Biochemist: The target is a DUF2087 domain-containing protein: MDTKQTVVDENSESWSSRILRNFLEKDNSDQILKEIPAQRKKRLVILQWLVEKFEVGVKYPESQVNATIKKYYPDYATLRRELIVNQLMQRQNGVYWRVAEG

The starting binder is a nanobody: QVQLVESGGGLVQAGGSLRLSCAASGYSIGGYNMGWFRQAPGKEREGVAAMLGLTGVELYADSVKGRFTISRDKGKNTVYLQMDSLKPEDTATYYCAAARVLSPEGLYDHWGQGTQVTVSS

Where do they meet?

Structural biologist: On a mostly helical surface. Numbering sequentially along each chain, the binder's CDR2 loop lies against target W15, K41, L44, V45 and Q48, while CDR3 reaches target L20, R21 and E52. All structures and binding effects here are computed, not measured.

Biochemist: Consider L102V+Y108R. Binder L102 rests against target Q48 and makes a backbone hydrogen bond to E52; binder Y108 has no stable partner. Does the pair raise, lower or preserve binding?

Structural biologist: Lowers it, in the prediction. No reliable pose emerges, and neither change can be blamed alone.

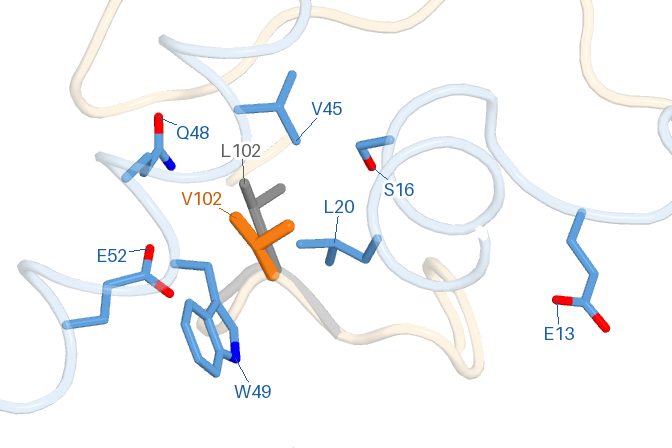
L102V near target Q48, W49 and E52, with the old side chain gray, the new one orange and target residues blue. Throughout, dashed lines are the polar contacts of just the one model drawn; a bond that most other predictions lack is treated as absent in the text.

Biochemist: Can I order L102Q+P104W without losing binding? Besides that leucine, it replaces a proline touching target L20, R21 and Q31.

Structural biologist: No, predicted binding drops sharply, and the placement is uncertain. Added polarity, added bulk or lost proline rigidity could each contribute.

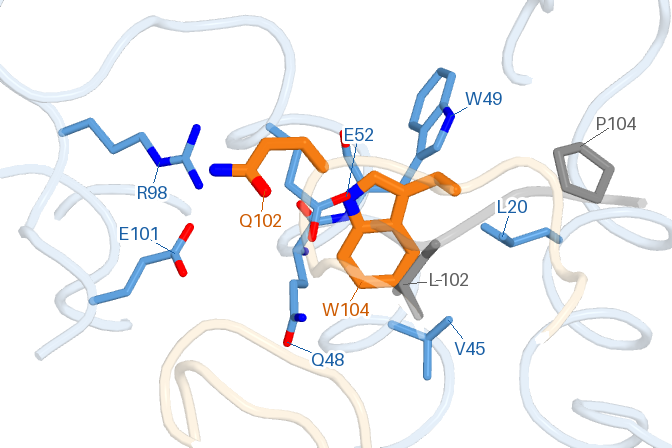
L102Q+P104W laid onto the earlier pose, near target L20, Q48 and E52.

Biochemist: How does L59Y+L102N affect recognition? It replaces the same leucine and CDR2's L59, which meets target W15, S16 and K41.

Structural biologist: Recognition is predicted to suffer. There is no dependable structure to show which change is responsible.

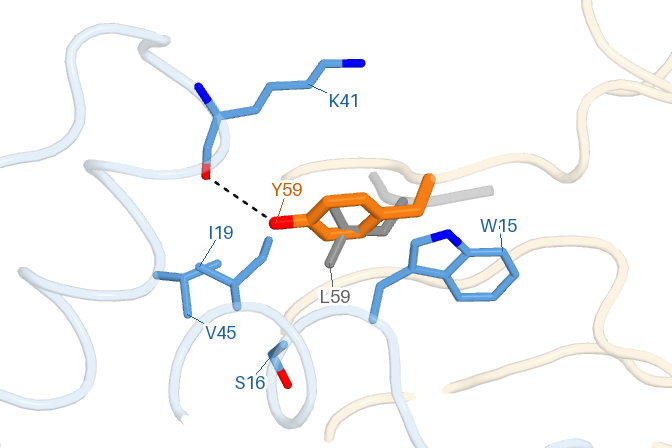
L59Y beside target W15, S16 and K41.

Biochemist: True or false: L102S alone, beside target Q48 and E52, binds less tightly than the working design.

Structural biologist: True, far less tightly in the model, with no convincing pose. Serine keeps the backbone groups, so leucine's nonpolar bulk probably matters. The starting sequence remains our working design.

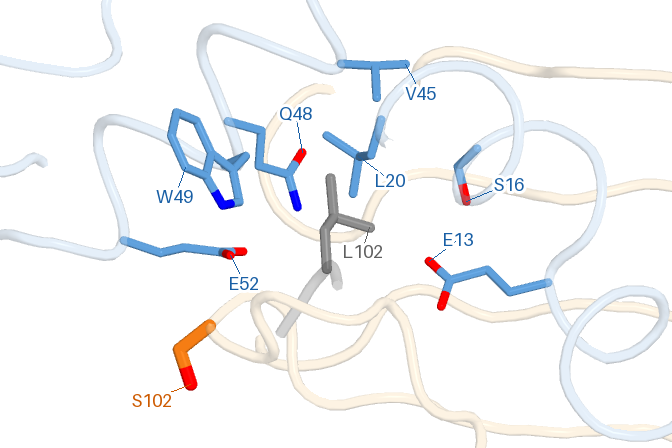
L102S laid onto the earlier pose, near target Q48, W49 and E52.

Biochemist: Consider G31R in CDR1, where glycine just grazes target E101. Does binding rise, fall or hold?

Structural biologist: It is predicted to hold, so glycine stays. Arginine lies against target E101, while framework F37 loses target S12. Pairing opposite charges here apparently brings no net benefit.

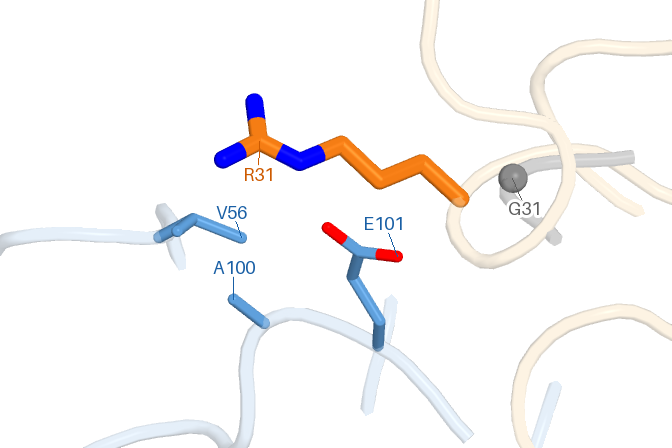
G31R near target A100 and E101.

Biochemist: Can I safely order G56R? This CDR2 glycine has no consistent target contact.

Structural biologist: Yes, binding is expected to improve, and G56R joins the working design. Arginine hydrogen-bonds to the backbone of target G102, as binder G30, G53 and R72 now do too. Its reach and positive charge may help secure the target chain's end.

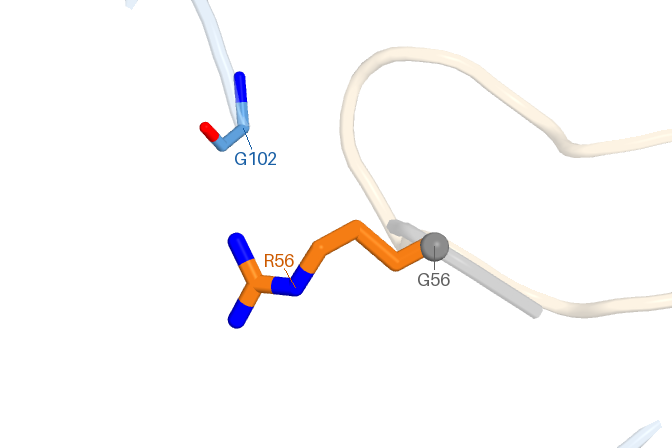
G56R beside target G102.

Biochemist: Help me understand E105L in CDR3. The glutamate only brushes target S17.

Structural biologist: Predicted recognition suffers badly. Leucine makes a backbone hydrogen bond to target S17, but binder G53 and P104 lose theirs to target G102 and R21, and binder T55 stops packing against target Q48. Glutamate may support the loop's arrangement, though its own contacts don't explain so large a loss.

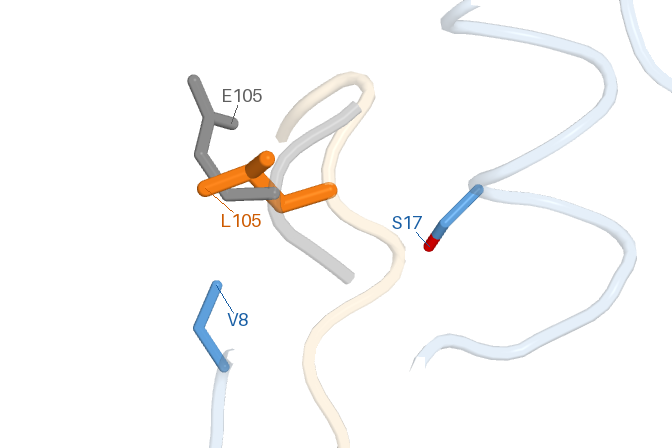
E105L near target V8 and S17.

Biochemist: True or false: L52F+L59T weakens binding. In CDR2, L52 sits against target V45 and Q48, and L59 against target W15, S16 and K41.

Structural biologist: True, and the predicted loss is large, leaving no trustworthy pose. Crowding at 52 or reduced nonpolar surface at 59 could explain it.

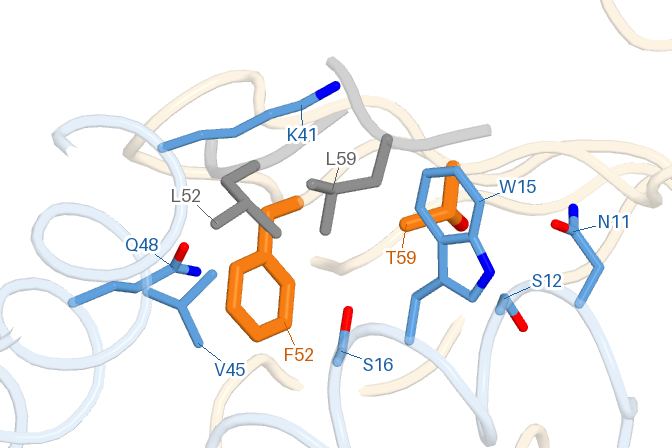
L52F+L59T near target W15, K41, V45 and Q48.

Biochemist: Consider V101Y, where the CDR3 valine touches target E52. Stronger, weaker or unchanged?

Structural biologist: About unchanged, by prediction. Tyrosine still touches target E52, although framework W111 loses target S12. There seems to be room for a ring but no reward, so valine stays.

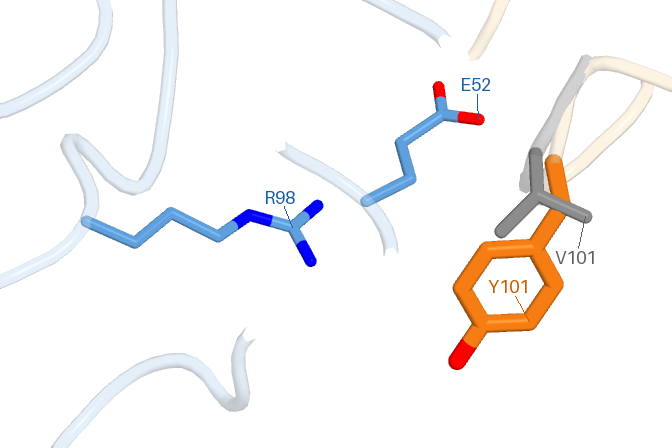
V101Y near target E52 and R98.

Biochemist: Could I order L52F by itself, replacing the leucine against target V45 and Q48?

Structural biologist: No, computed binding falls steeply, and the binder finds no clear placement. This change is damaging on its own, perhaps because a rigid ring fits poorly against that helix.

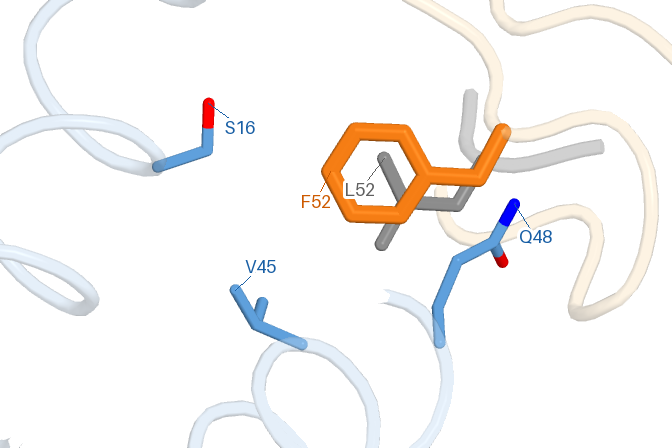
L52F near target S16, V45 and Q48.

Biochemist: What does L107N do to recognition? This CDR3 leucine has no lasting target contact.

Structural biologist: Modelled recognition looks essentially the same. Asparagine finds no partner either, and binder W111 loses target S12. Leucine seems dispensable, but the change isn't carried forward.

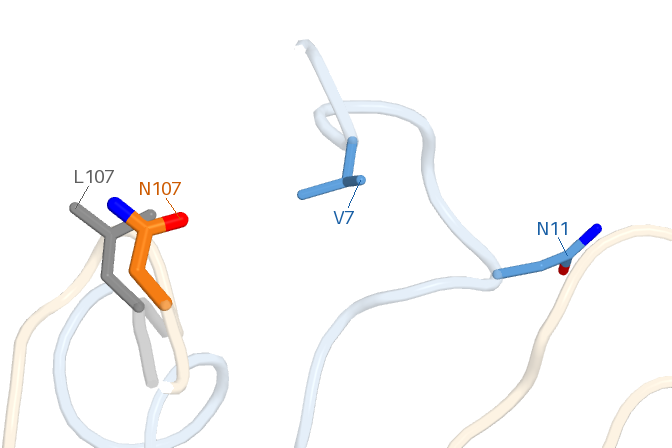
L107N near target V7 and N11.

Biochemist: True or false: L59W+L107R binds less tightly. It replaces the leucine against target W15, S16 and K41, plus that unengaged one.

Structural biologist: False; it is predicted to bind more tightly and becomes the working design. Tryptophan meets target W15, and arginine reaches target V8. Binder L52 and V57 also gain target W15, while binder G106 makes a backbone hydrogen bond to target S17. Aromatic packing may help, but the two changes' contributions can't be separated.

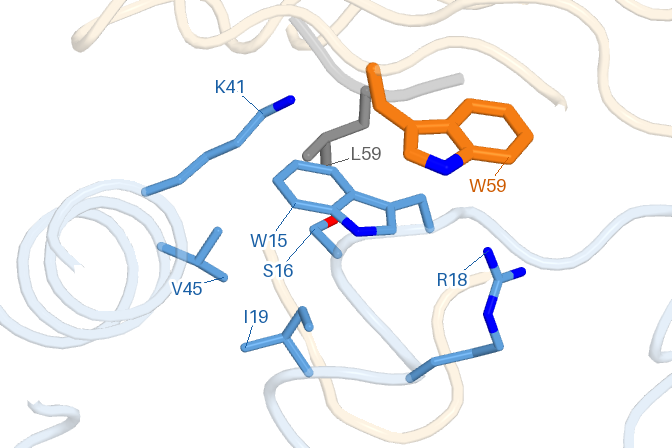
L59W near target W15, I19 and K41.

Biochemist: Consider G31P+L52F. The glycine skims target E101, and the leucine now contacts target W15, V45 and Q48. Which way does binding go?

Structural biologist: Far down, in the prediction. Proline still skims target E101, but phenylalanine touches target W15 and S16, leaving V45 and Q48. Binder S28 and L54 lose hydrogen bonds too. Given its effect alone, L52F is the likelier cause.

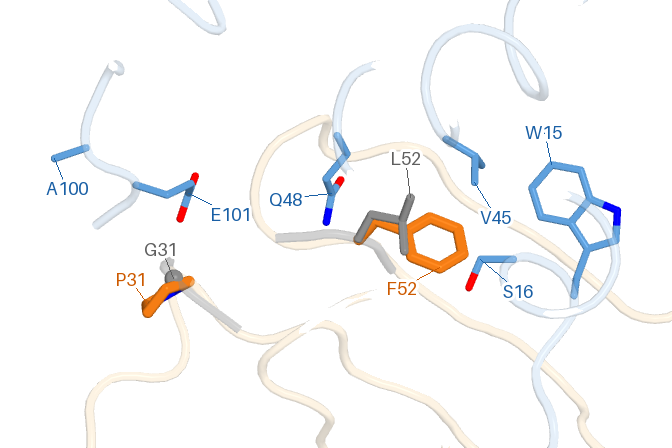
G31P+L52F near target W15, V45, Q48 and E101.

Biochemist: Can I order G31S+W59F without worry? The glycine lightly touches target E101, and the tryptophan lies on target W15.

Structural biologist: Yes, predicted binding improves, and both changes enter the working design. Serine only grazes target A100 and E101, whereas phenylalanine contacts target W15, I19, K41 and V45. Binder A50 gains target W15 as binder L52 and V57 lose it. The smaller ring may nestle better between the helices, although no candidate isolates it.

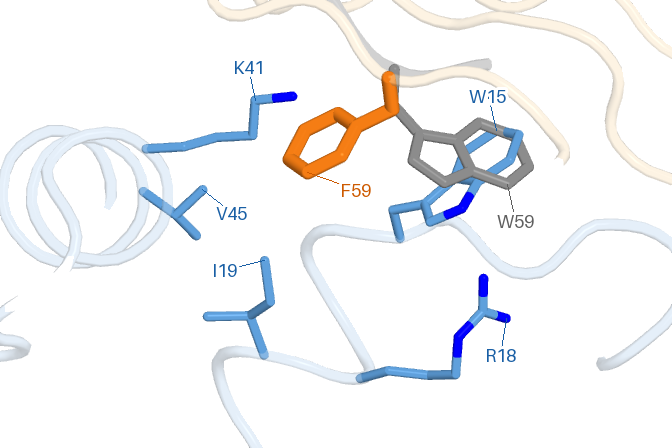
W59F among target W15, I19, K41 and V45.

Biochemist: I wonder how L52D affects recognition, given that leucine's contact with target V45 and Q48.

Structural biologist: Recognition suffers greatly in the model, with no credible pose. Burying a charge against valine is probably costly.

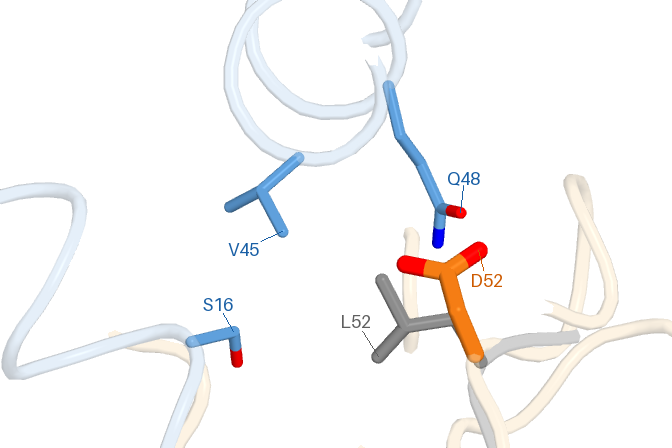
L52D laid onto the earlier pose, near target V45 and Q48.

Biochemist: True or false: T55N+Y108P loosens binding. Binder T55 hydrogen-bonds to target Q48 and touches L44 and L88; binder Y108 now meets target S14.

Structural biologist: True, by a wide predicted margin, and the pose is unresolved. Asparagine might spoil threonine's fit, or proline might distort CDR3.

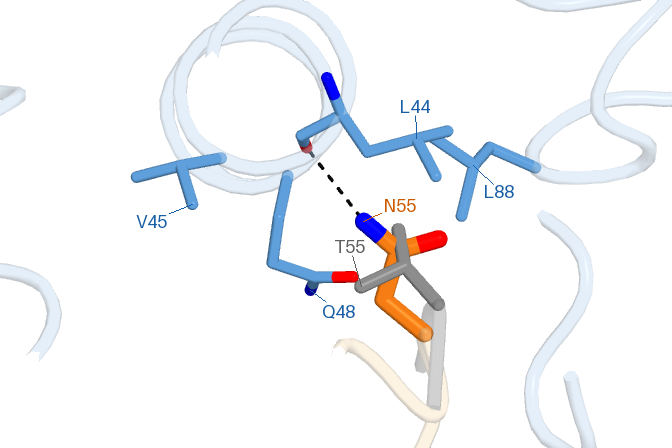
T55N near target L44, Q48 and L88.

Biochemist: Consider L102N alone. The leucine now touches target Q48 and W49, keeping its backbone bond to E52. Is binding raised, lowered or preserved?

Structural biologist: Greatly lowered, by prediction. Asparagine merely touches target E52, while binder T55, S103 and P104 each lose an interaction. As with serine, a smaller polar group seems unable to anchor the loop.

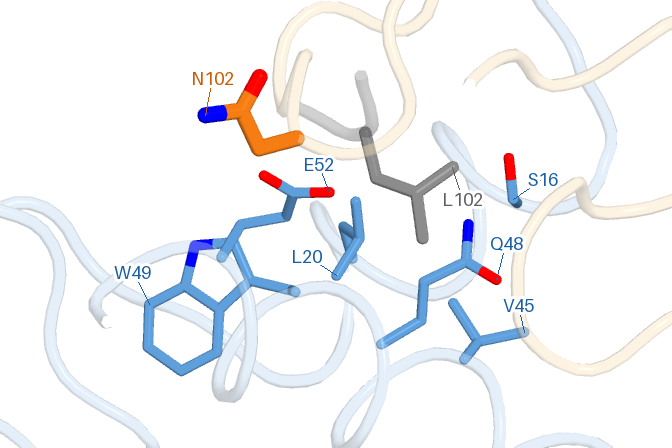
L102N near target Q48, W49 and E52.

Biochemist: Can I order S103W+R107N and keep binding? The CDR3 serine makes a backbone hydrogen bond to target S17, and the arginine now rests on target D9.

Structural biologist: No, binding is expected to drop. Tryptophan contacts target L20 and R21 and hydrogen-bonds to Q31, but binder P104 loses its hold on the first two. Asparagine hardly reaches target S14. The ring may displace the proline, though losing arginine could also matter.

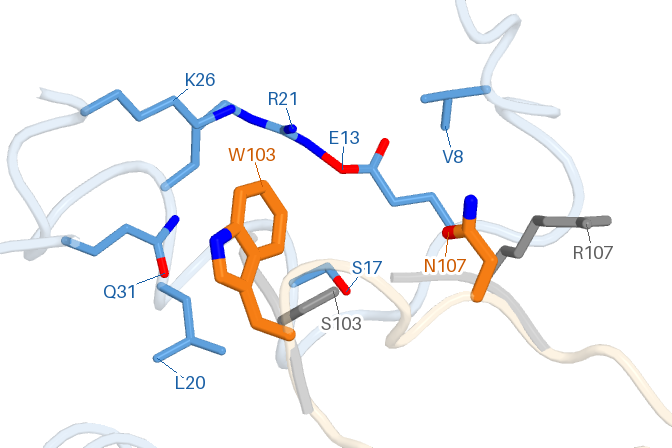
S103W+R107N near target S17, L20, R21 and Q31.

Biochemist: Which candidate comes out best overall?

Structural biologist: The one carrying G31S+G56R+L59F+L107R, predicted to bind far better than the start, with a confidently modelled interface: QVQLVESGGGLVQAGGSLRLSCAASGYSIGSYNMGWFRQAPGKEREGVAAMLGLTRVEFYADSVKGRFTISRDKGKNTVYLQMDSLKPEDTATYYCAAARVLSPEGRYDHWGQGTQVTVSS

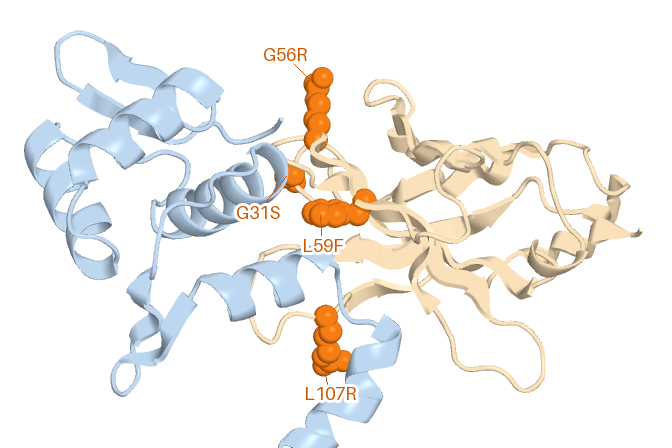
The whole final complex, target pale blue and binder pale orange, with side chains that differ from the start as orange spheres.

Biochemist: So what does this target want from a binder?

Structural biologist: The predictions favor leucines at binder 52 and 102, against the target helix bearing V45, Q48 and W49. They favor arginine at 56, reaching the backbone of target G102, and, on evidence from paired changes, phenylalanine at 59 beside target W15 and arginine at 107 near target D9. The best design also retains T55, hydrogen-bonded to target Q48, and P104 against target L20 and R21, though neither is changed alone.

Binder positions 31, 101 and 107 appear more tolerant. The predictions argue against phenylalanine or aspartate at 52, small polar residues at 102, leucine at 105 and, less certainly, tryptophan at 103 or 104.